Researcher: The target is a putative thioredoxin-5 from Dictyostelium, and the starting design is a 66-residue minibinder.

Target: MYKEPKNESEYEAELKNAPVAVVYLTATWCGPCRAIAPVFTNISNAPENSKITFFKVDVDALKKLPVCESLQGVPTFIAYRNGEEQERFSGANKVALENMVKKLL

Starting design: NSAEVEAGLRELARIVAAGDFEVIEREVDGEPVFWVLADDENGNPQARRIPNANRRLLRALARRKQ

Modelled complex:
């Protein structure tokens, strides 16, 4: 199950409180984003990943976040530990997403 | 900066040459923002931001795919 923060303040507070997180940056007009969304959803619901907090962030809805303002591509996935970015990648790459999640376990 | 713009235009040229792309125009704070939907160099589909170096060309590309 993933969280979908409604505003920038909510996102920042929740990310700060998440020991391990994966953030999925997406846009509604983005075809590749729609194609990988089921994969992200399934991973977020998997019991083995229950220690990871998953976020879905619409870059148009939360456009003032620094991570959204500087974004050059969607979909983008970012891994965090205790609020510190560990890695990121862009593109609808199922294998990269699975590997990112594995590293966080 | 001109290096970032040049790199973005080079990538756009590669994508257009490959022929399987879509250009989307969005608006942010009253200014046009352009994205290209295509596979990246590793074959992964994504939408990437295009530098707004030639608005007329970018709009023509967006209309062509519509």
């Amino acid at each position: 199950m993933y969280k979908e923060p409604k505003n920038e303040s909510e996102y920042e507070a929740e990310l700060k409180n998440a020991p391990v997180a994966v953030v999925y940056l997406t846009a509604t007009w983005c075809g590749p984003c729609r194609a990988i969304a089921p994969v992200f959803t399934n991973i977020s619901n998997a019991p083995e990943n229950s220690k990871i907090t998953f976020f879905k962030v619409d870059v148009d809805a939360l456009k003032k976040l620094p991570v959204c303002e500087s974004l050059q591509g969607v979909p983008t996935f970012i891994a965090y530990r205790n609020g510190e970015e560990q890695e990121r990648f862009s593109g609808a790459n199922k294998v990269a997403l699975e590997n990112m999640v594995k590293k966080l376990l | 900066n001109s290096a970032e713009v040049e790199a973005g235009l080079r990538e756009l040229a590669r994508i257009v040459a490959a022929g399987d792309f879509e250009v989307i125009e969005r608006e942010v704070d009253g200014e046009p923002v352009f994205w290209v939907l295509a596979d990246d160099e590793n074959g992964n589909p994504q939408a990437r931001r295009i530098p707004n170096a030639n608005r007329r060309l970018l709009r023509a590309l967006a209309r062509r795919k519509q």

How does the binder sit?

Modeller: Every structure and outcome here is a computational prediction, and none is an assay result. The binder lays its third strand along the target's loops, with backbone hydrogen bonds from P45 to target A92, A47 to target V74, and R49 to target Q72. Binder R26, W35 and A47 gather around target W29, while binder L37 and P45 meet target P32. Binder N44 rests against target N93, Q46 lies over target S90 and G91, and binder D29 forms a salt bridge with target K63.

Researcher: Take the best design so far as the template for each variant. Is the R48E variant predicted to bind less well than the template?

Modeller: Yes, less well. R48, on the third strand, only grazes target Q72 and G73, yet with glutamate there the binder has no reliable placement. Reversing the charge may matter, but such light contacts explain little.

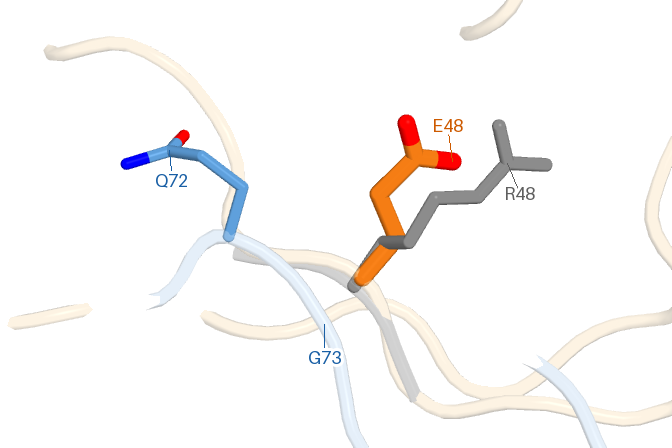
R48E beside target Q72 and G73, with the old side chain gray, the new one orange and target residues blue. Dashes in these pictures mark polar contacts in a single prediction; the description keeps to bonds found in a majority of the models.

Researcher: Verdict on A47G?

Modeller: Beneficial in the prediction, and it becomes the template. Glycine gives up alanine's contact with target W29 but keeps the backbone hydrogen bond to target V74. Binder I24 now reaches target W29, and W35 gains target L71 and Q72, although the salt bridge from binder D29 goes. Removing the methyl group probably lets the surrounding side chains settle closer.

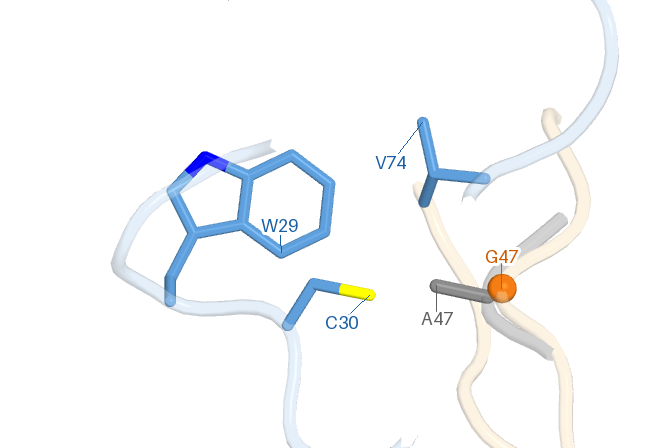
A47G with target W29, C30 and V74.

Researcher: Is the variant with I24Y, L37V, N44T and R49S a stronger or weaker binder than the template?

Modeller: Predicted to be weaker. Y24 and V37 still touch target W29, with V37 adding target P32, and T44 shifts from target N93 to G91. S49 keeps the backbone bond to target Q72 but loses arginine's packing there and its hydrogen bond to the target E69 backbone. Binder P45 also loses its packing against target A92. The short serine is a plausible cause, but these mutations cannot be separated.

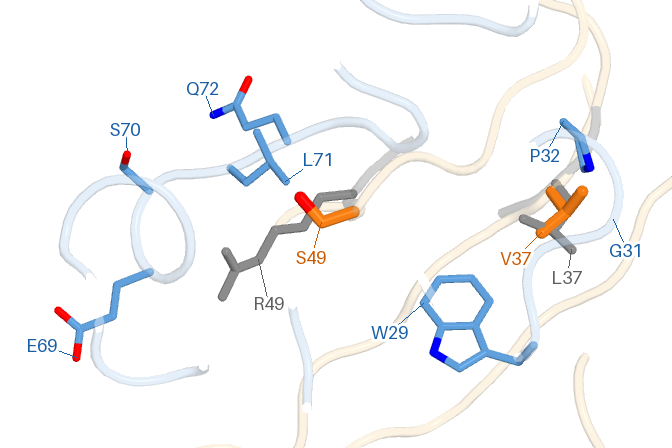
R49S and L37V with target residues including W29, P32, E69 and Q72.

Researcher: Tell me whether the I24V variant gains or loses affinity.

Modeller: Neither; predicted affinity is about unchanged, so I24 stays. On the first strand, valine meets target W29 as isoleucine does, suggesting that either branched hydrophobic side chain is enough.

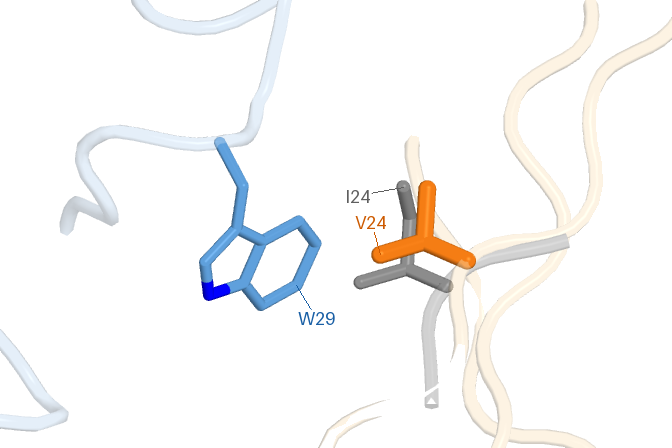
I24V beside target W29.

Researcher: Does combining F34A, W35Y, D39R and Q46F make the binder bind less well?

Modeller: Yes, far less well by prediction, with no dependable bound arrangement. In the template, W35 on the second strand spans target W29 and L71 through V74, and Q46 covers target S90 and G91. F34 and D39 have no lasting contact with the target. Tyrosine may cover too little, or losing F34 may loosen the binder's fold, but no mutation is isolated.

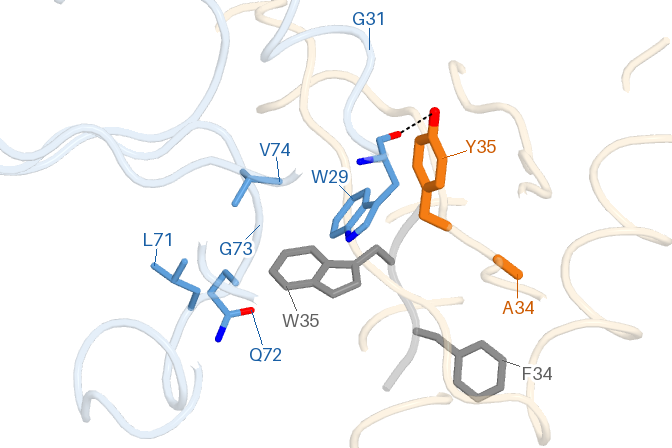
W35Y and F34A with target W29, G31 and L71 through V74.

Researcher: Verdict on N44H with R49F?

Modeller: Strongly detrimental in the model, which finds no convincing way to dock it. Both lie on the third strand, where N44 meets target N93 and R49 engages target E69 and Q72. Phenylalanine has no side-chain hydrogen bond to offer, though the histidine could also be responsible.

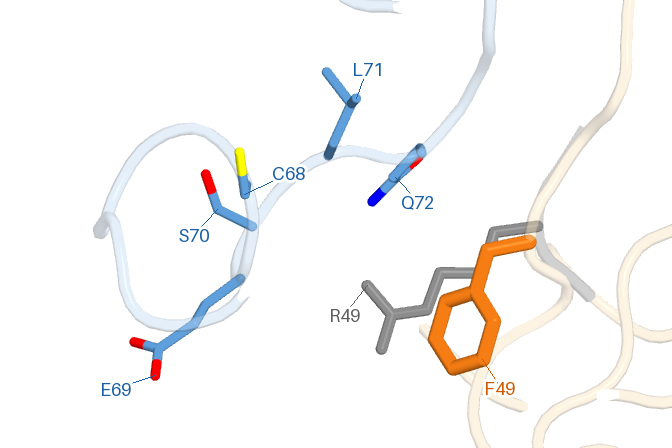
R49F with target C68 through Q72.

Researcher: Is the variant with A7R and I50F stronger or weaker?

Modeller: Stronger, as predicted, and both mutations join the template. Position 7 is in the first helix and 50 is in the loop after the third strand. Neither holds a contact with the target before or after, so any effect is presumably indirect, and the credit cannot be divided.

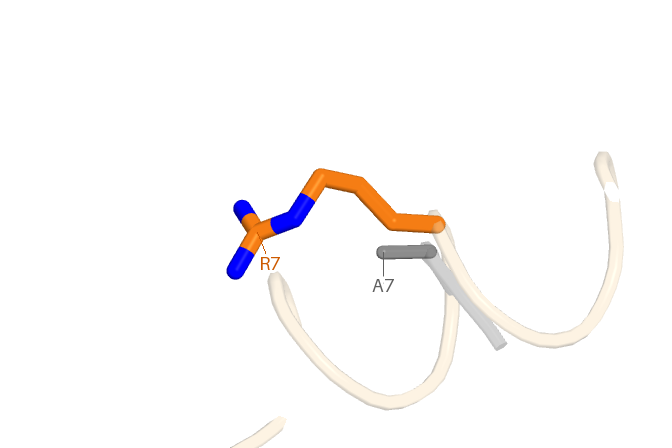
A7R, with no target residue close enough to draw.

Researcher: Tell me whether D39I gains or loses affinity.

Modeller: It gains predicted affinity and is carried forward. Neither side chain at this second-strand position engages the target, but the salt bridge between binder D29 and target K63 returns. Isoleucine favors strands more than aspartate does, so it may steady the binder's sheet.

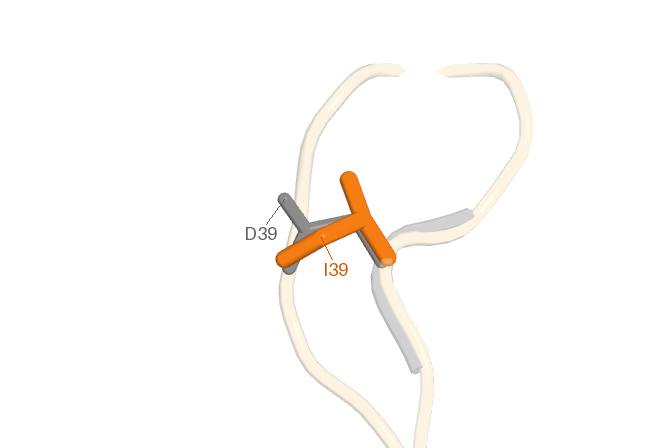
D39I, with no target residue near enough to show.

Researcher: Does the P45V variant bind less well than the template?

Modeller: Yes, it is predicted to bind far less well. P45 nestles against target P32 and A92 and makes a backbone hydrogen bond to A92, whereas the valine variant has no trustworthy placement. Proline's ring probably both fits this spot and fixes the backbone for that bond.

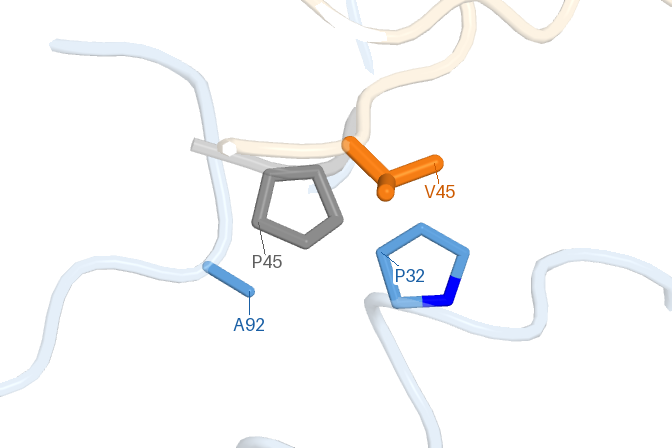
P45V with target P32 and A92.

Researcher: Verdict on N52R?

Modeller: Neutral in the prediction, so the template stands. This loop position makes no persistent contact with the target as either residue. The salt bridge from binder D29 to target K63 disappears without an evident cost.

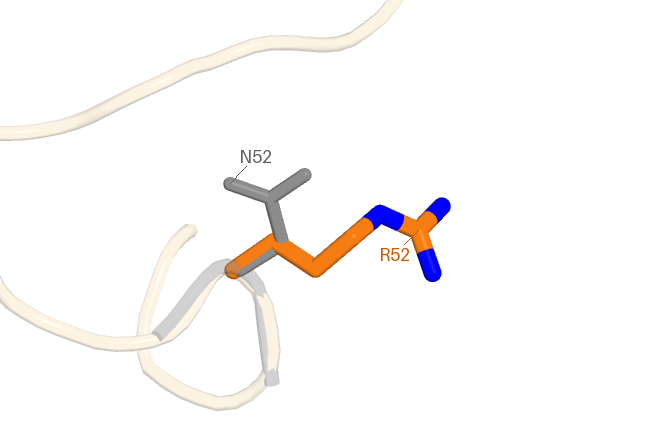
N52R, with no target residue in drawing range.

Researcher: Is the D29W variant a stronger or weaker binder?

Modeller: Weaker, according to the model. The binder's loop aspartate pairs with target K63 and K64, while tryptophan merely leans against K64. A negative charge seems to suit these lysines better than a bulky ring, although the K63 bridge comes and goes in other variants and may not be the whole explanation.

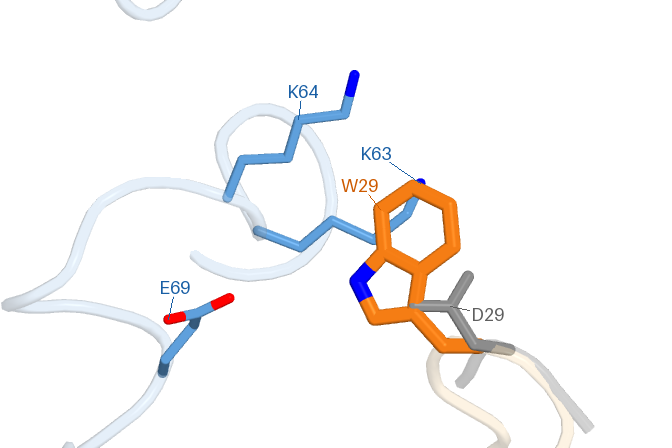
Binder mutation D29W with target K63, K64 and E69.

Researcher: Tell me whether N44Q gains or loses affinity.

Modeller: It loses a great deal of predicted affinity. Glutamine still touches target N93, binder R49 gains a hydrogen bond to the target L71 backbone, and binder D29 loses its bridge to target K63. These changes hardly explain so large a drop. The position may need asparagine's particular size and shape.

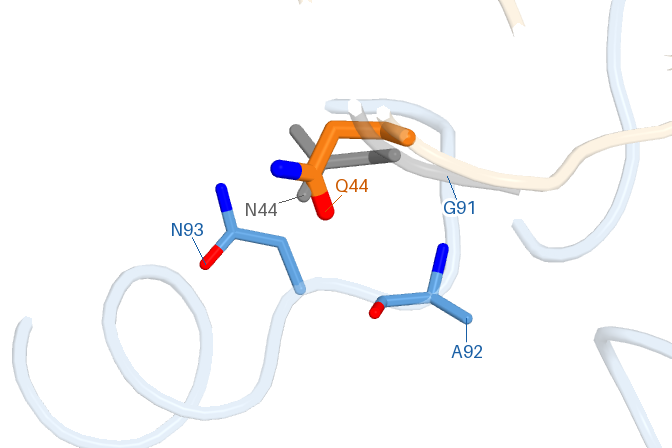
N44Q with target G91, A92 and N93.

Researcher: Does the R48Y variant bind less well?

Modeller: Yes, far less well in the prediction. Arginine brushes target Q72 and G73, and tyrosine brushes only Q72, too small a difference to account for it. Since glutamate also fares poorly here, arginine's positive charge or its role within the binder may be what counts.

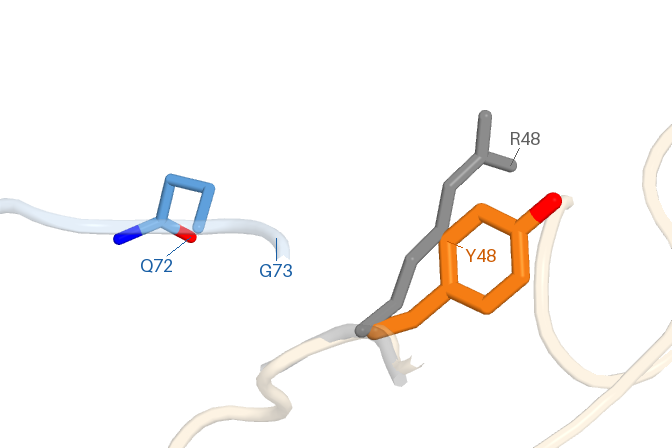
R48Y with target Q72 and G73.

Researcher: Verdict on L37A with R49N?

Modeller: Predicted to be strongly detrimental, with no credible bound position. Alanine shortens the second-strand side chain that meets target W29, and asparagine lacks the reach that takes R49 along target Q72 to the E69 backbone. Either could contribute.

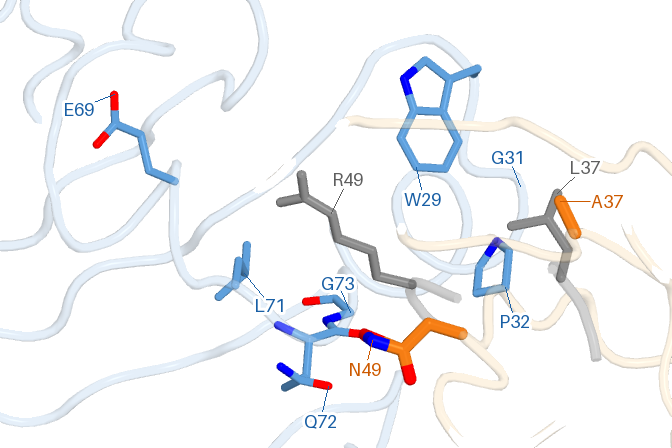
R49N and L37A with target residues including W29, P32, E69 and Q72.

Researcher: Is the variant with V5I, G8A, F21Y and R64L stronger or weaker?

Modeller: Stronger in the model, and it becomes the template. Positions 5 and 8 are in the first helix, 21 in a loop and 64 in the second helix. None keeps contact with the target, and the bridge from binder D29 to target K63 is lost. Alanine favors a helix more than glycine does, so a steadier fold is conceivable, but the gain belongs to the group.

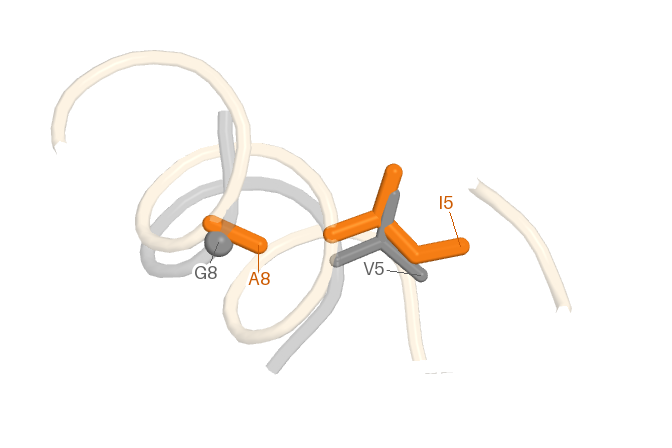
V5I and G8A, with no target residue close enough to draw.

Researcher: Tell me whether K65R gains or loses affinity.

Modeller: Neither; computed affinity is about the same, and K65 stays. The mutation preserves the positive charge at a second-helix position where neither residue engages the target.

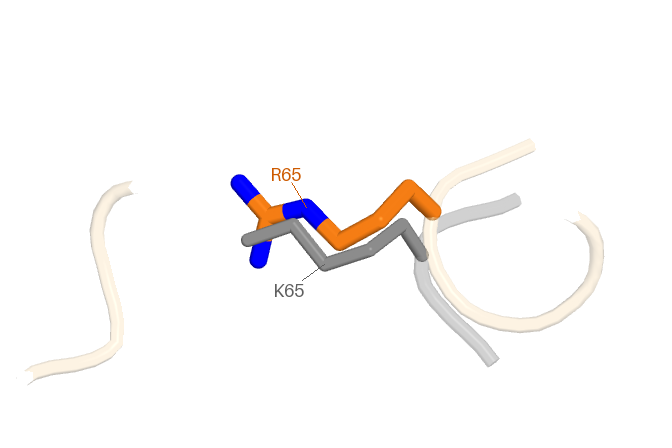
K65R, with no target residue near enough to show.

Researcher: Does the variant with R7E, L37E, P45Y and Q46W bind less well?

Modeller: Yes, it is expected to bind far less well. E37 leaves target W29 for P32 and a hydrogen bond to the G31 backbone. Y45 keeps proline's contacts and adds target G31. W46 trades packing against target S90 and G91 for scattered light touches, and E7 skims target Q72. Binder R48 gains packing against target Q72, but I24 loses target W29, W35 loses target L71, and R26 loses a salt bridge with target D60. The added bulk and charge may together disturb the fit around target W29.

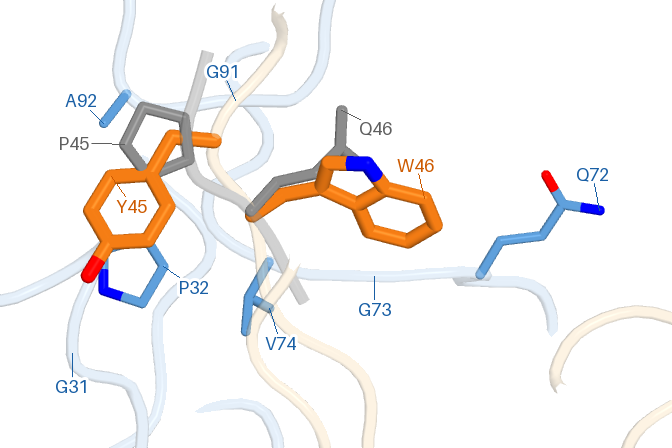
P45Y and Q46W with target residues including P32, V74, G91 and A92.

Researcher: Verdict on Q46F alone?

Modeller: Neutral by prediction, so Q46 remains. Glutamine lies against target S90 and G91, while phenylalanine only grazes target P32, V74 and G91. Binder L37 moves from target W29 to P32, and the D29 bridge to target K63 returns. This tolerance suggests that the earlier loss with F34A, W35Y and D39R involves more than Q46F, although the template differs.

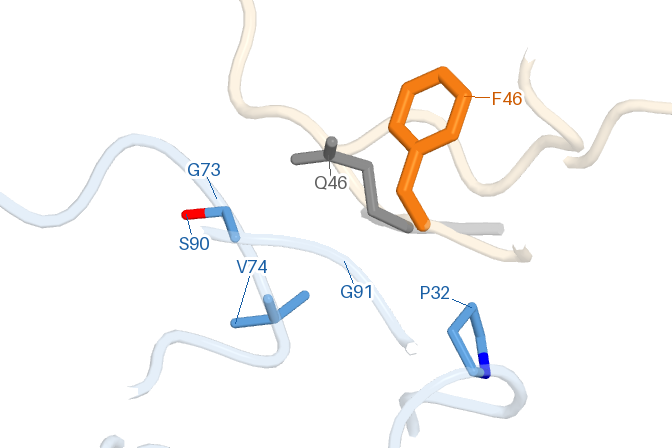
Q46F with target P32, G73, V74, S90 and G91.

Researcher: Is the variant with R26G and Q46M stronger or weaker?

Modeller: Predicted to be much weaker. Methionine preserves the contacts with target S90 and G91. Glycine on the first strand gives up both arginine's packing against target W29 and its salt bridge with target D60. That makes R26G the likelier cause, though it is never tried alone.

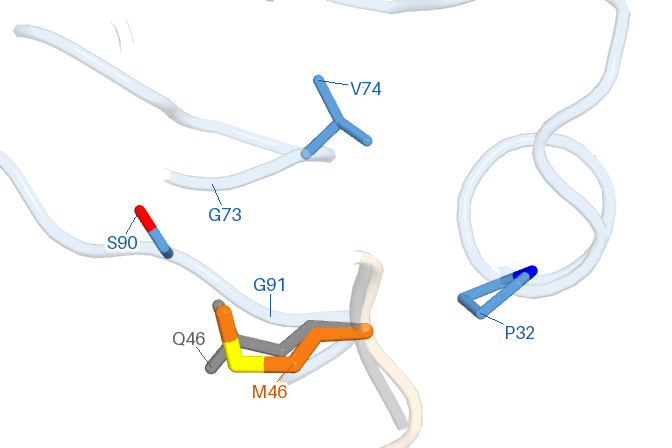
Q46M with target P32, G73, V74, S90 and G91.

Researcher: Which design comes out best overall?

Modeller: The template carrying V5I, A7R, G8A, F21Y, D39I, A47G, I50F and R64L. It is predicted to bind far better than the start, with a confidently modelled interface. Among its mutations, only A47G lies in that interface.

Final design: NSAEIERALRELARIVAAGDYEVIEREVDGEPVFWVLAIDENGNPQGRRFPNANRRLLRALARLKQ

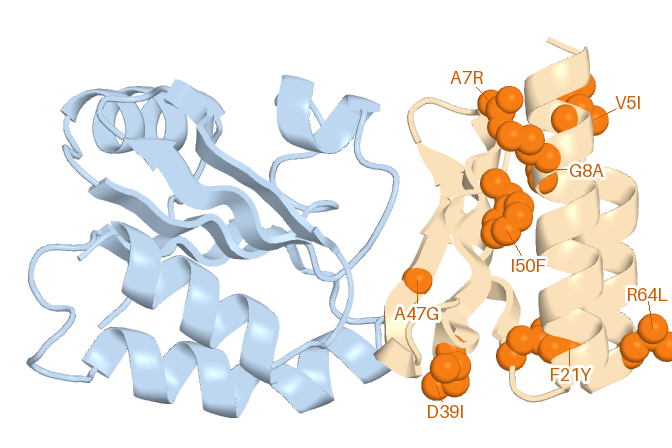
The whole final complex, with the target pale blue, the binder pale orange and side chains that differ from the start as orange spheres.

Researcher: What does this target want from a binder?

Modeller: The predictions favor a strand that hydrogen bonds to the backbone of target A92, V74 and Q72, using proline at binder position 45, glycine at 47 and arginine at 49. Around target W29, they favor a branched hydrophobic residue at binder 24, the broad ring of W35, L37, and R26, which also pairs with target D60. Support for R26, W35, L37 and R49 comes from contacts and combined mutations, so it is less direct.

They also favor keeping binder N44 and R48, and aspartate over tryptophan near target K63 and K64. Position 46 tolerates phenylalanine, and changes away from the interface can help, perhaps by steadying the fold. They argue against valine at 45, glutamine at 44, glutamate or tyrosine at 48, and combinations that strip side chains from around target W29 or crowd the binder's third strand.